The target is the DUF4265 domain-containing protein from Enhygromyxa salina.

Target sequence: MSPSVKIVFELKPDEDGFPPVGSESINGSPERDGSFILDNTPFFVTDVALGDRVAAHEIAGTEGQFAFSHVIEPSQVKSISIIFLVDELKEQIFQYLRGQGCYCEYGDFGALEMLAVSIPDTCDYGPLRSYLMDHEQNNILSFAELAV

Starting minibinder sequence: NLNRVLTLEEVYERFKRAQKIKVLRKQIEAGKPQPSEDLPEEVVDEAVKRYKERGKPKDLAEFVRLVEEAENQ

Computed backbone of the complex, before any changes:
């Protein structure tokens, strides 16, 4: 019954200020062996996913913040990050992905509207990728594969 | 089509361009379209021409496609 902690991933914003944050914090559930299970979906950080077991080290002088070290055991969940180019279909796309079994989180970073998507191993990514690429080609959204 | 999966940085560049296209639509409707770094004068001129020929796009996505056609003509 240990409380959730924050696993902190450093990011390196470019000269345009992207990503719009210098770090991304992902919830982590402590395990008895001192590792953590990631509890939400990344928007920016690559090569991690919901459910990954990770190693992290407490950040001195903080309360419940741990600096990410490495993935110990991947969950086989895929991480996709979506930026909406237009507003008209955001809810429709959100509901479609959820209907396919994905876990989705909205992120609002000023003018930047994002959807972080976790695709469980039980979900067939092929058709989902085609769906996303079709919407990308039609200038509705653009997406990146953070961890696949 | 030859679309590949993009890096997040490339996705952000597309987003910035889409925002400029949204501004261009407003400028055209106000009668004063202007070029930008991502939308040079040649593209803006062709986009204005297509806008006039086809009428007002029904949504932003349709206008984004119109600008892309103007760019790739």
């Amino acid at each position: 019954m240990s409380p959730s902690v924050k696993i902190v991933f450093e990011l390196k914003p470019d000269e345009d200020g992207f990503p719009p944050v210098g770090s991304e914090s992902i919830n982590g559930s402590p395990e008895r062996d001192g590792s953590f299970i990631l509890d939400n979906t990344p928007f920016f950080v690559t090569d991690v996913a919901l459910g990954d077991r990770v190693a992290a080290h407490e950040i001195a002088g903080t309360e419940g913040q741990f600096a990410f070290s490495h993935v110990i055991e991947p969950s086989q969940v895929k991480s996709i990050s979506i930026i909406f180019l237009v507003d008209e279909l955001k809810e429709q796309i959100f509901q479609y992905l959820r209907g396919q079994g994905c876990y989705c989180e909205y992120g609002d970073f000023g003018a930047l509207e994002m959807l972080a998507v976790s695709i469980p191993d039980t979900c067939d990514y092929g058709p989902l990728r085609s769906y996303l690429m079709d919407h990308e080609q039609n200038n509705i959204l653009s997406f990146a594969e953070l961890a696949v | 089509n030859l679309n590949r999966v993009l890096t997040l940085e490339e996705v952000y560049e597309r987003f910035k361009r889409a925002q400029k296209i949204k501004v261009l639509r407003k400028q055209i409707e106000a009668g004063k379209p202007q070029p930008s770094e991502d939308l040079p004068e040649e593209v803006v001129d062709e986009a204005v021409k297509r806008y006039k020929e086809r009428g007002k796009p029904k949504d932003l996505a349709e206008f984004v496609r119109l600008v892309e056609e103007a760019e790739n003509q």

All structures and binding effects here are computed estimates that experiments would have to confirm.

The first candidate, with lysine in place of Glu9 and glutamine in place of Leu60, is worth a look, because it is predicted to improve binding. In the binder's first helix, Glu9 has no steady partner, whereas lysine forms salt bridges with target Asp14 and Asp16 and rests against target Phe18. A positive charge plausibly suits this acidic loop. In the third helix, Gln60 keeps leucine's contact with target Val86 and adds a backbone hydrogen bond to target Glu88. Either mutation could account for the gain, and both enter the working design, the best so far and the basis for the next comparison.

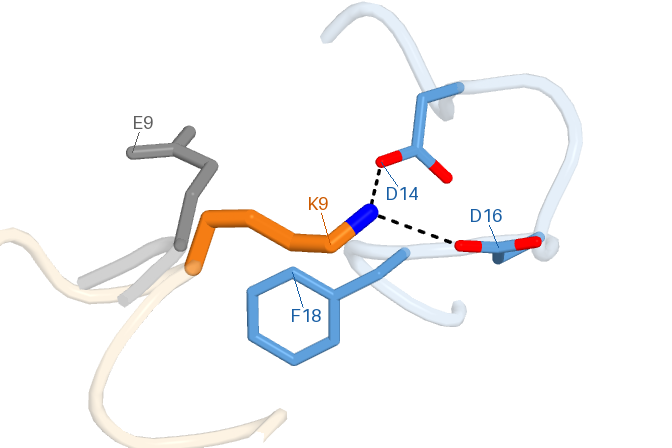
Lysine in place of Glu9, with the old side chain gray, the new one orange, and target Asp14, Asp16 and Phe18 blue. The close-ups each come from a single predicted structure, whose polar contacts are dashed; some don't hold up in repeat predictions, and the text doesn't count them.

Introducing methionine in place of Thr7 and threonine in place of Glu68 is expected to lower binding. Before and after, loop position 7 only grazes target Ala144, and position 68 in the third helix only grazes target Asn139. These contacts explain little, although binder Arg14 does lose its contact with target Leu85 and its hydrogen bond to Asn139. Neither mutation is kept.

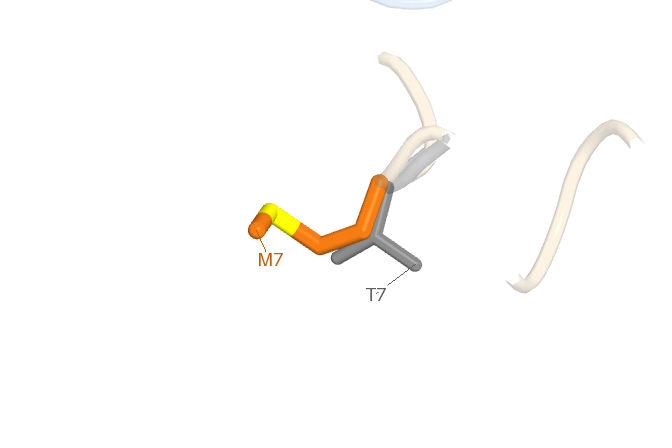
Methionine in place of Thr7, with no target residue near enough to draw.

Let's talk about glutamate in place of Phe15 and valine in place of Ala18, both in the first helix. Together they hurt predicted binding badly and are dropped. Position 15 still lies against target Ile83 and Leu112, and position 18 against target Leu85. The likely cost is chemical: a carboxylate among hydrocarbon side chains gives up water with little in return. The bulkier valine may contribute too.

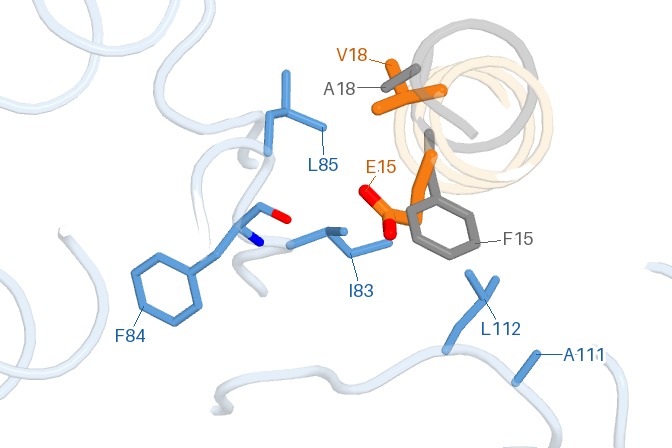
Glutamate in place of Phe15 and valine in place of Ala18, near target Ile83, Leu85 and Leu112.

Should the binder carry alanine in place of Val11, serine in place of Ala61 and isoleucine in place of Val64, its predicted affinity will rise. In the first helix, Val11 touches target strand residues Ile83, Ser142, Phe143 and Ala144, while alanine reaches only Ser142. Yet binder Leu8 now meets Ile83 and binder Phe15 meets target Ala111, so the smaller residue may let the helix settle better. In the third helix, Ser61 keeps a backbone hydrogen bond to target Glu88 and joins position 64 against target Asn139, to which binder Glu68 regains a hydrogen bond. All three mutations join the working design, their separate effects unknown.

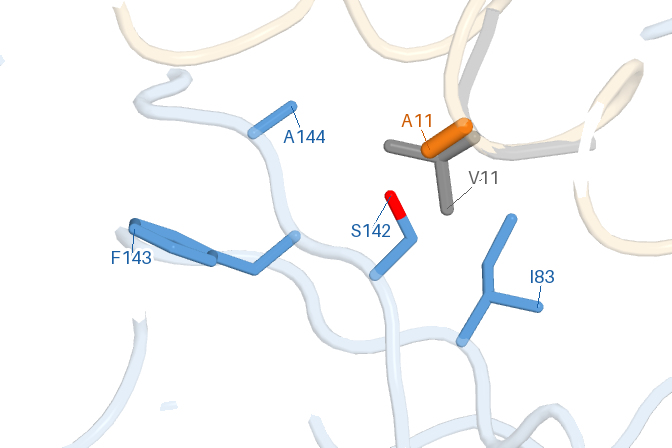
Alanine in place of Val11, facing target Ile83, Ser142, Phe143 and Ala144.

The pairing of histidine in place of Ile64 and asparagine in place of Arg65 is worth a look, because it hardly moves predicted binding. His64 still touches target Asn139. Position 65 shifts its hydrogen bond from target Asn138 to Asn139, while binder Glu68 loses its own bond there. This stretch of the third helix seems tolerant, and the working design stays as it is.

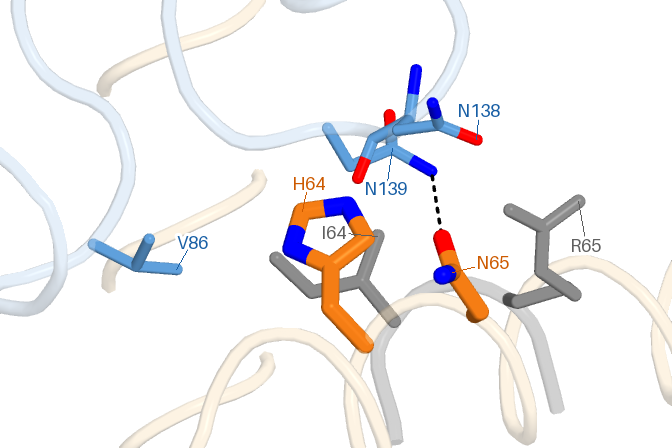
Histidine in place of Ile64 and asparagine in place of Arg65, near target Val86, Asn138 and Asn139.

Introducing isoleucine in place of Phe15 and lysine in place of Arg65 is predicted to lower binding sharply. Isoleucine keeps target Ile83 but trades the target's Ala111 and Leu112 for Leu85, Leu141 and Ser142. Lys65 loses the hydrogen bond to target Asn138, and binder Arg14 loses its salt bridge to target Glu136. A short, branched side chain may be a poor substitute for the ring's reach. Both mutations are set aside.

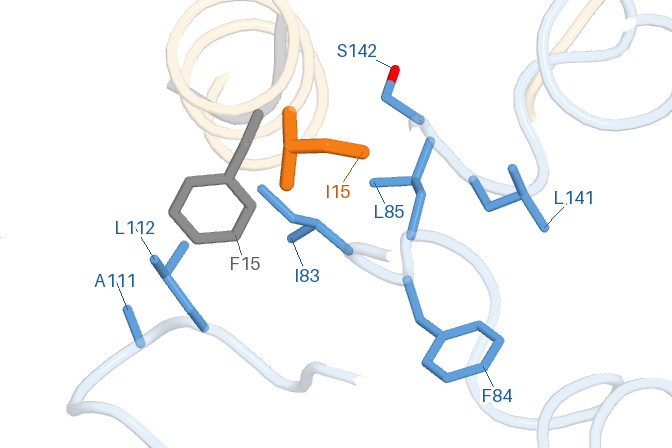
Isoleucine in place of Phe15, among target Ile83, Leu85, Ala111, Leu112, Leu141 and Ser142.

Let's talk about phenylalanine in place of Leu8 and glutamate in place of Arg14, both in the first helix. They hurt predicted binding severely, leaving no reliable bound arrangement to inspect. In the working design, which stands, Leu8 nestles among the target's Phe18, Phe44, Ile83 and Ala144. Arg14 forms a salt bridge with target Glu136 and hydrogen bonds with target Asn139 and the backbone of target Glu136 and Leu141. A ring might crowd the first site, and a reversed charge would probably be repelled at the second.

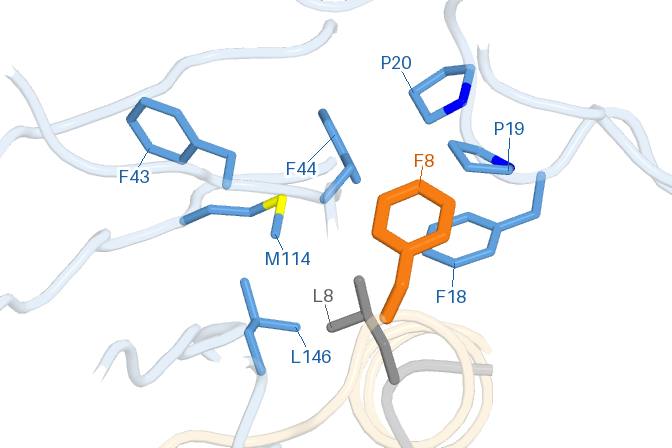
Phenylalanine in place of Leu8, laid onto the working design's pose near target Phe18, Phe44 and Met114.

Should the binder carry arginine in place of Lys9 and threonine in place of Glu68, its computed affinity will hold about steady. Arginine keeps the salt bridge to target Asp14 but not to target Asp16, and threonine gives up the hydrogen bond to target Asn139. Neither lost interaction appears essential here. The working design is unchanged.

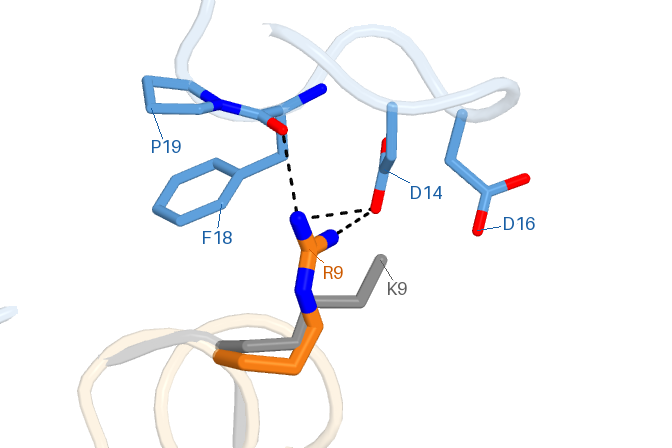
Arginine in place of Lys9, beside target Asp14, Asp16 and Phe18.

A candidate with serine in place of Arg4, histidine in place of Arg14 and valine in place of Phe15 is worth a look, because it greatly impairs predicted binding. It cannot be placed on the target with confidence and is not kept. Loop residue Arg4 only skims target Arg129 and Met133, so suspicion falls on the loss of Arg14's polar network and of Phe15's hydrophobic contacts.

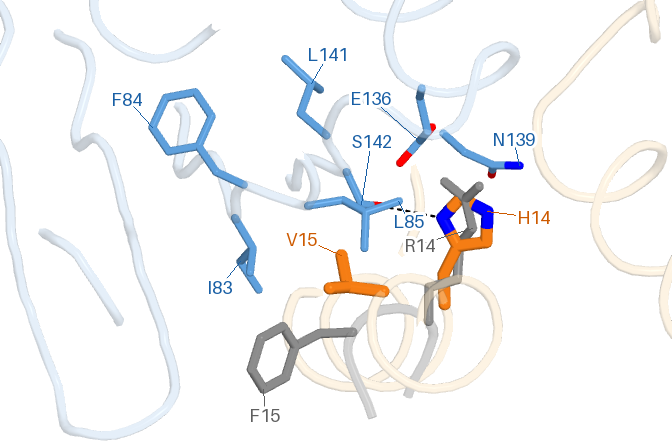
Histidine in place of Arg14 and valine in place of Phe15, near target Ile83, Leu85, Glu136 and Asn139.

Introducing isoleucine in place of Asn3 and alanine in place of Tyr12 is expected to lower binding. Loop position 3 loses a backbone hydrogen bond to target Arg129. In the first helix, Tyr12 spans target Phe18 and Leu112, while alanine reaches only Phe18. The salt bridges from binder Arg14 and Lys16 to target Glu136 and Asp16, respectively, also disappear. The tyrosine may help seat the helix, and the working design retains it along with Asn3.

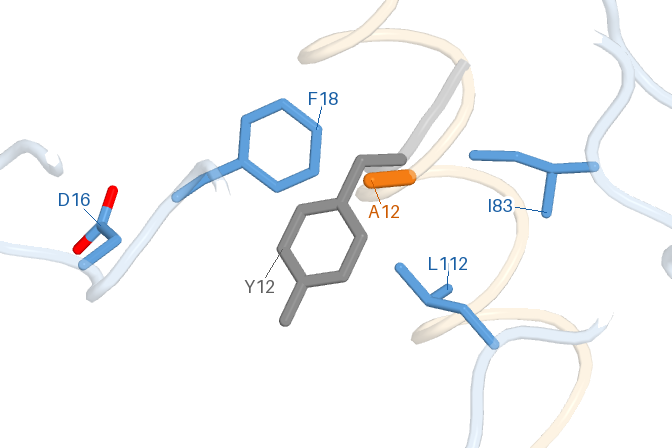
Alanine in place of Tyr12, near target Asp16, Phe18, Ile83 and Leu112.

Let's talk about isoleucine in place of both Thr7 and Phe15. This candidate hurts predicted binding greatly, yields no dependable model of the complex, and is dropped. Thr7 merely brushes target Ala144, whereas Phe15 covers target Ile83, Ala111 and Leu112. Isoleucine at 15 has now accompanied a large loss alongside two different mutations, which makes it the likelier cause.

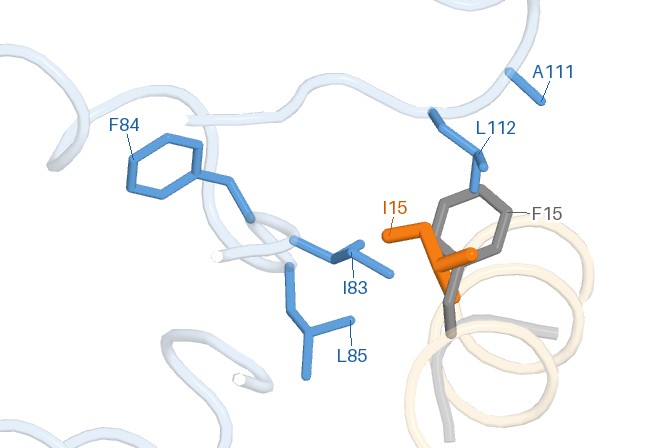
Isoleucine in place of Phe15, near target Ile83, Leu85, Ala111 and Leu112.

Should the binder carry leucine in place of Asn3 and isoleucine in place of Tyr12, its predicted affinity will fall. Ile12 keeps target Phe18 and Leu112 and adds target Ile83, but binder Leu8 loses Ile83 and binder Ala11 loses target Ser142. Isoleucine may thus gain contact at its neighbors' expense. Position 3 again loses its bond to target Arg129, so the cause is ambiguous. Neither mutation is adopted.

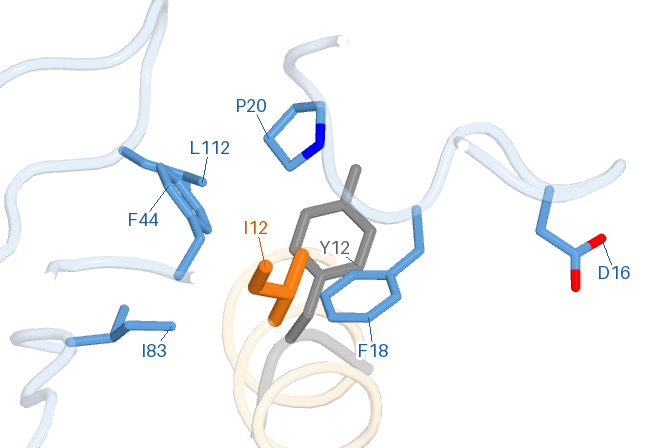
Isoleucine in place of Tyr12, near target Phe18, Ile83 and Leu112.

The combination of glutamate in place of Leu6, tyrosine in place of Lys9 and phenylalanine in place of Ala11 is worth a look, because it is predicted to impair binding severely. Loop position 6 loses contact with target Glu136, whose charge it now shares, and tyrosine forfeits the salt bridges to target Asp14 and Asp16. Phe11 touches a broad patch, including target Phe18, Ile83 and Ser142 through Ala144, while binder Val5 comes away from that last strand. The ring may act as a wedge, so more contact need not mean a better fit. The working design stands.

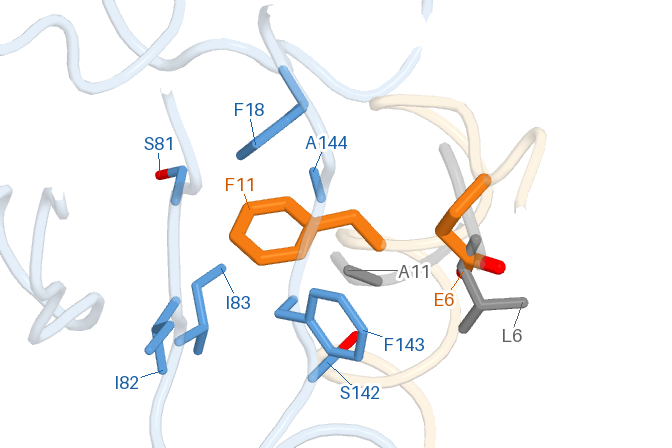
Phenylalanine in place of Ala11 and glutamate in place of Leu6, with target Phe18, Ile83 and Ser142 through Ala144.

Introducing glycine in place of Asp59 and asparagine in place of Gln60 is predicted to raise binding. Asp59, in the loop before the third helix, sits against target Glu88, and glycine plausibly relieves the repulsion between them. Asn60 preserves the contact with target Val86 and the backbone hydrogen bond to Glu88. Elsewhere, binder Leu2 reaches target Glu136, and binder Lys22 hydrogen bonds to the backbone of target Leu85. Both mutations pass into the working design and share the credit.

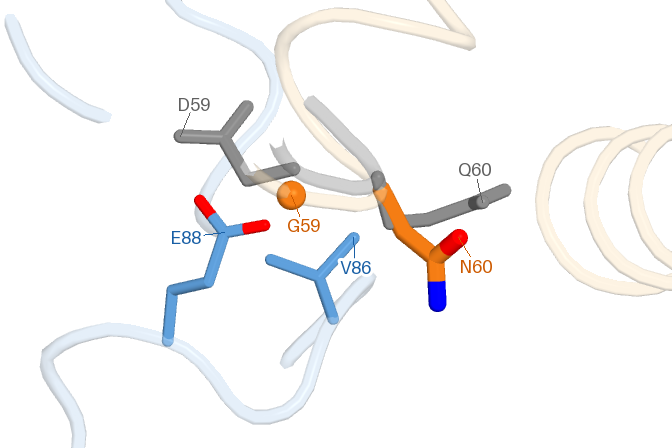
Glycine in place of Asp59 and asparagine in place of Gln60, beside target Val86 and Glu88.

Let's talk about valine in place of Phe15 and threonine in place of Arg65. They hurt predicted binding and are not kept. Valine touches target Ile83 and Leu85 but misses target Ala111 and Leu112, and binder Lys16 loses its salt bridge to target Asp16. Thr65 gains a hydrogen bond to target Asn139, and binder Gln19 one to the backbone of Ala111, but these apparently cannot make up for the missing ring.

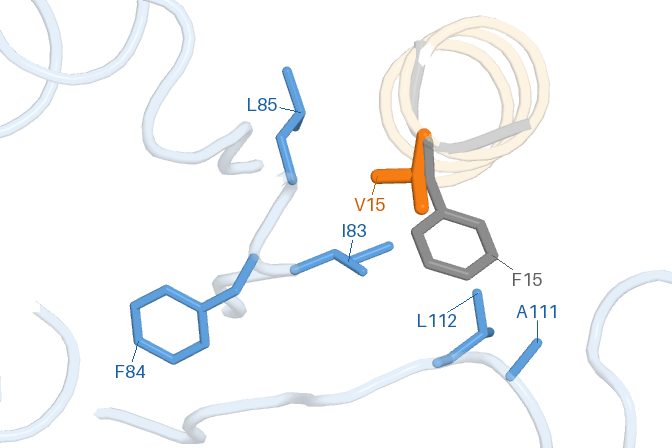
Valine in place of Phe15, near target Ile83, Leu85, Ala111 and Leu112.

Should the binder carry phenylalanine in place of Asn3 and arginine in place of Lys9, its modelled affinity will stay about level. Position 3 only brushes target Met133 either way, and arginine keeps the salt bridges to target Asp14 and Asp16. Either positive side chain seems to serve at position 9. The working design is left alone.

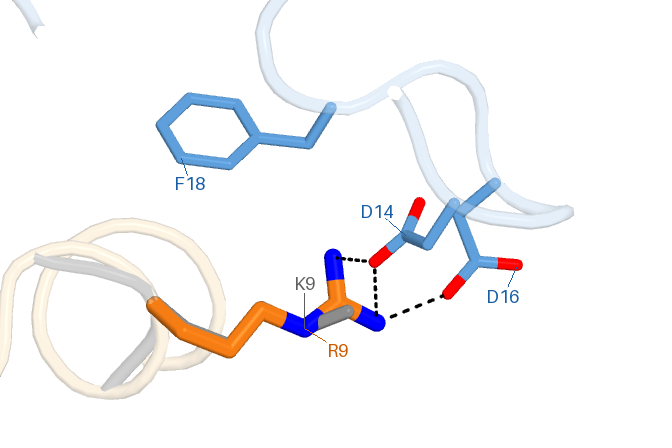
Arginine in place of Lys9, near target Asp14, Asp16 and Phe18.

Leucine in place of both Asn3 and Arg14 is worth a look, because it drastically impairs computed binding. No trustworthy complex emerges, and the candidate is dropped. Asn3 has only a glancing contact with target Met133, which points toward position 14. Leucine might mimic arginine's contact with target Leu85, but its side chain offers no charge or hydrogen bonds to target Glu136 and Asn139.

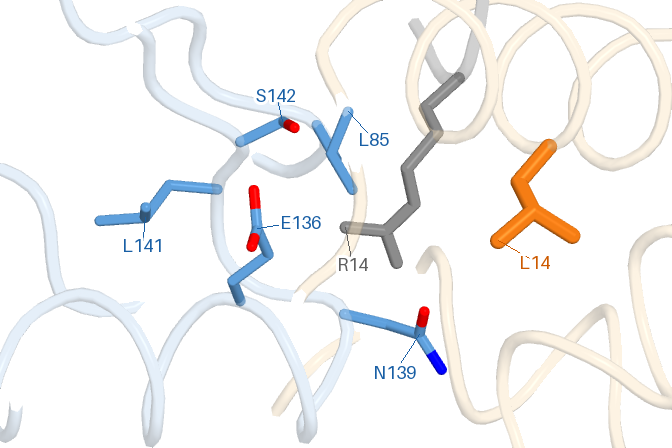
Leucine in place of Arg14, laid onto the working design's pose near target Leu85, Glu136 and Asn139.

Introducing phenylalanine in place of Asn3 and glycine in place of Arg4 is expected to leave binding essentially intact. Position 3 still grazes target Met133, and glycine gives up only arginine's faint contacts with Met133 and target Glu136. These loop side chains seem to contribute little here, and neither mutation is carried forward.

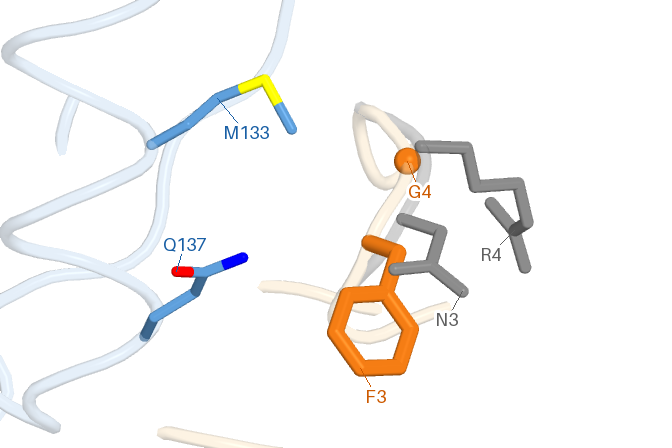
Phenylalanine in place of Asn3 and glycine in place of Arg4, near target Met133 and Gln137.

The best design overall is the working design with Lys9, Ala11, Gly59, Asn60, Ser61 and Ile64. It ranks far above the start in predicted binding, and its interface is modelled with confidence.

Final sequence: NLNRVLTLKEAYERFKRAQKIKVLRKQIEAGKPQPSEDLPEEVVDEAVKRYKERGKPKGNSEFIRLVEEAENQ

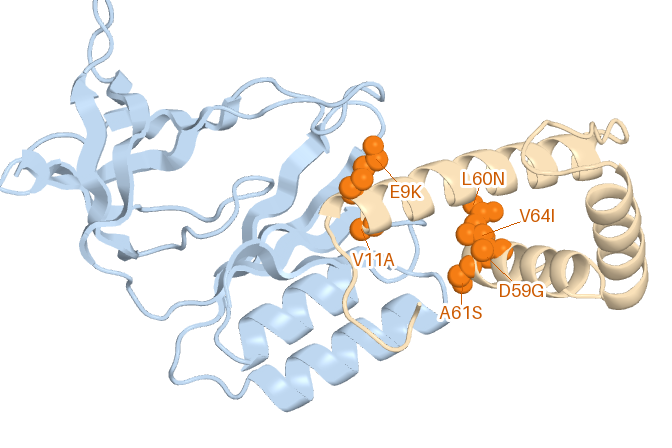
The whole final complex, with the target pale blue, the binder pale orange, and side chains that differ from the start as orange spheres.

The predictions favor an interface carried by the binder's first helix, although the grouped mutations make each position's role an inference. The strongest cases are for arginine at 14, engaging target Glu136 and Asn139, and phenylalanine at 15, covering target Ile83, Ala111 and Leu112. Around them, the favored binder has leucine at 8 and tyrosine at 12 against target Phe18, a small residue at 11, and lysine or arginine at 9 facing target Asp14 and Asp16. Toward the third helix, it has uncharged residues at 59 to 61 near target Glu88, while positions 64 and 65 allow some variety, as do loop positions 3 and 4.

The predictions argue against replacing Arg14, exchanging the rings at 12 or 15 for smaller side chains, and adding aromatic bulk at 8 or 11. They also disfavor negative charge on the target's hydrophobic patch or beside its acidic residues.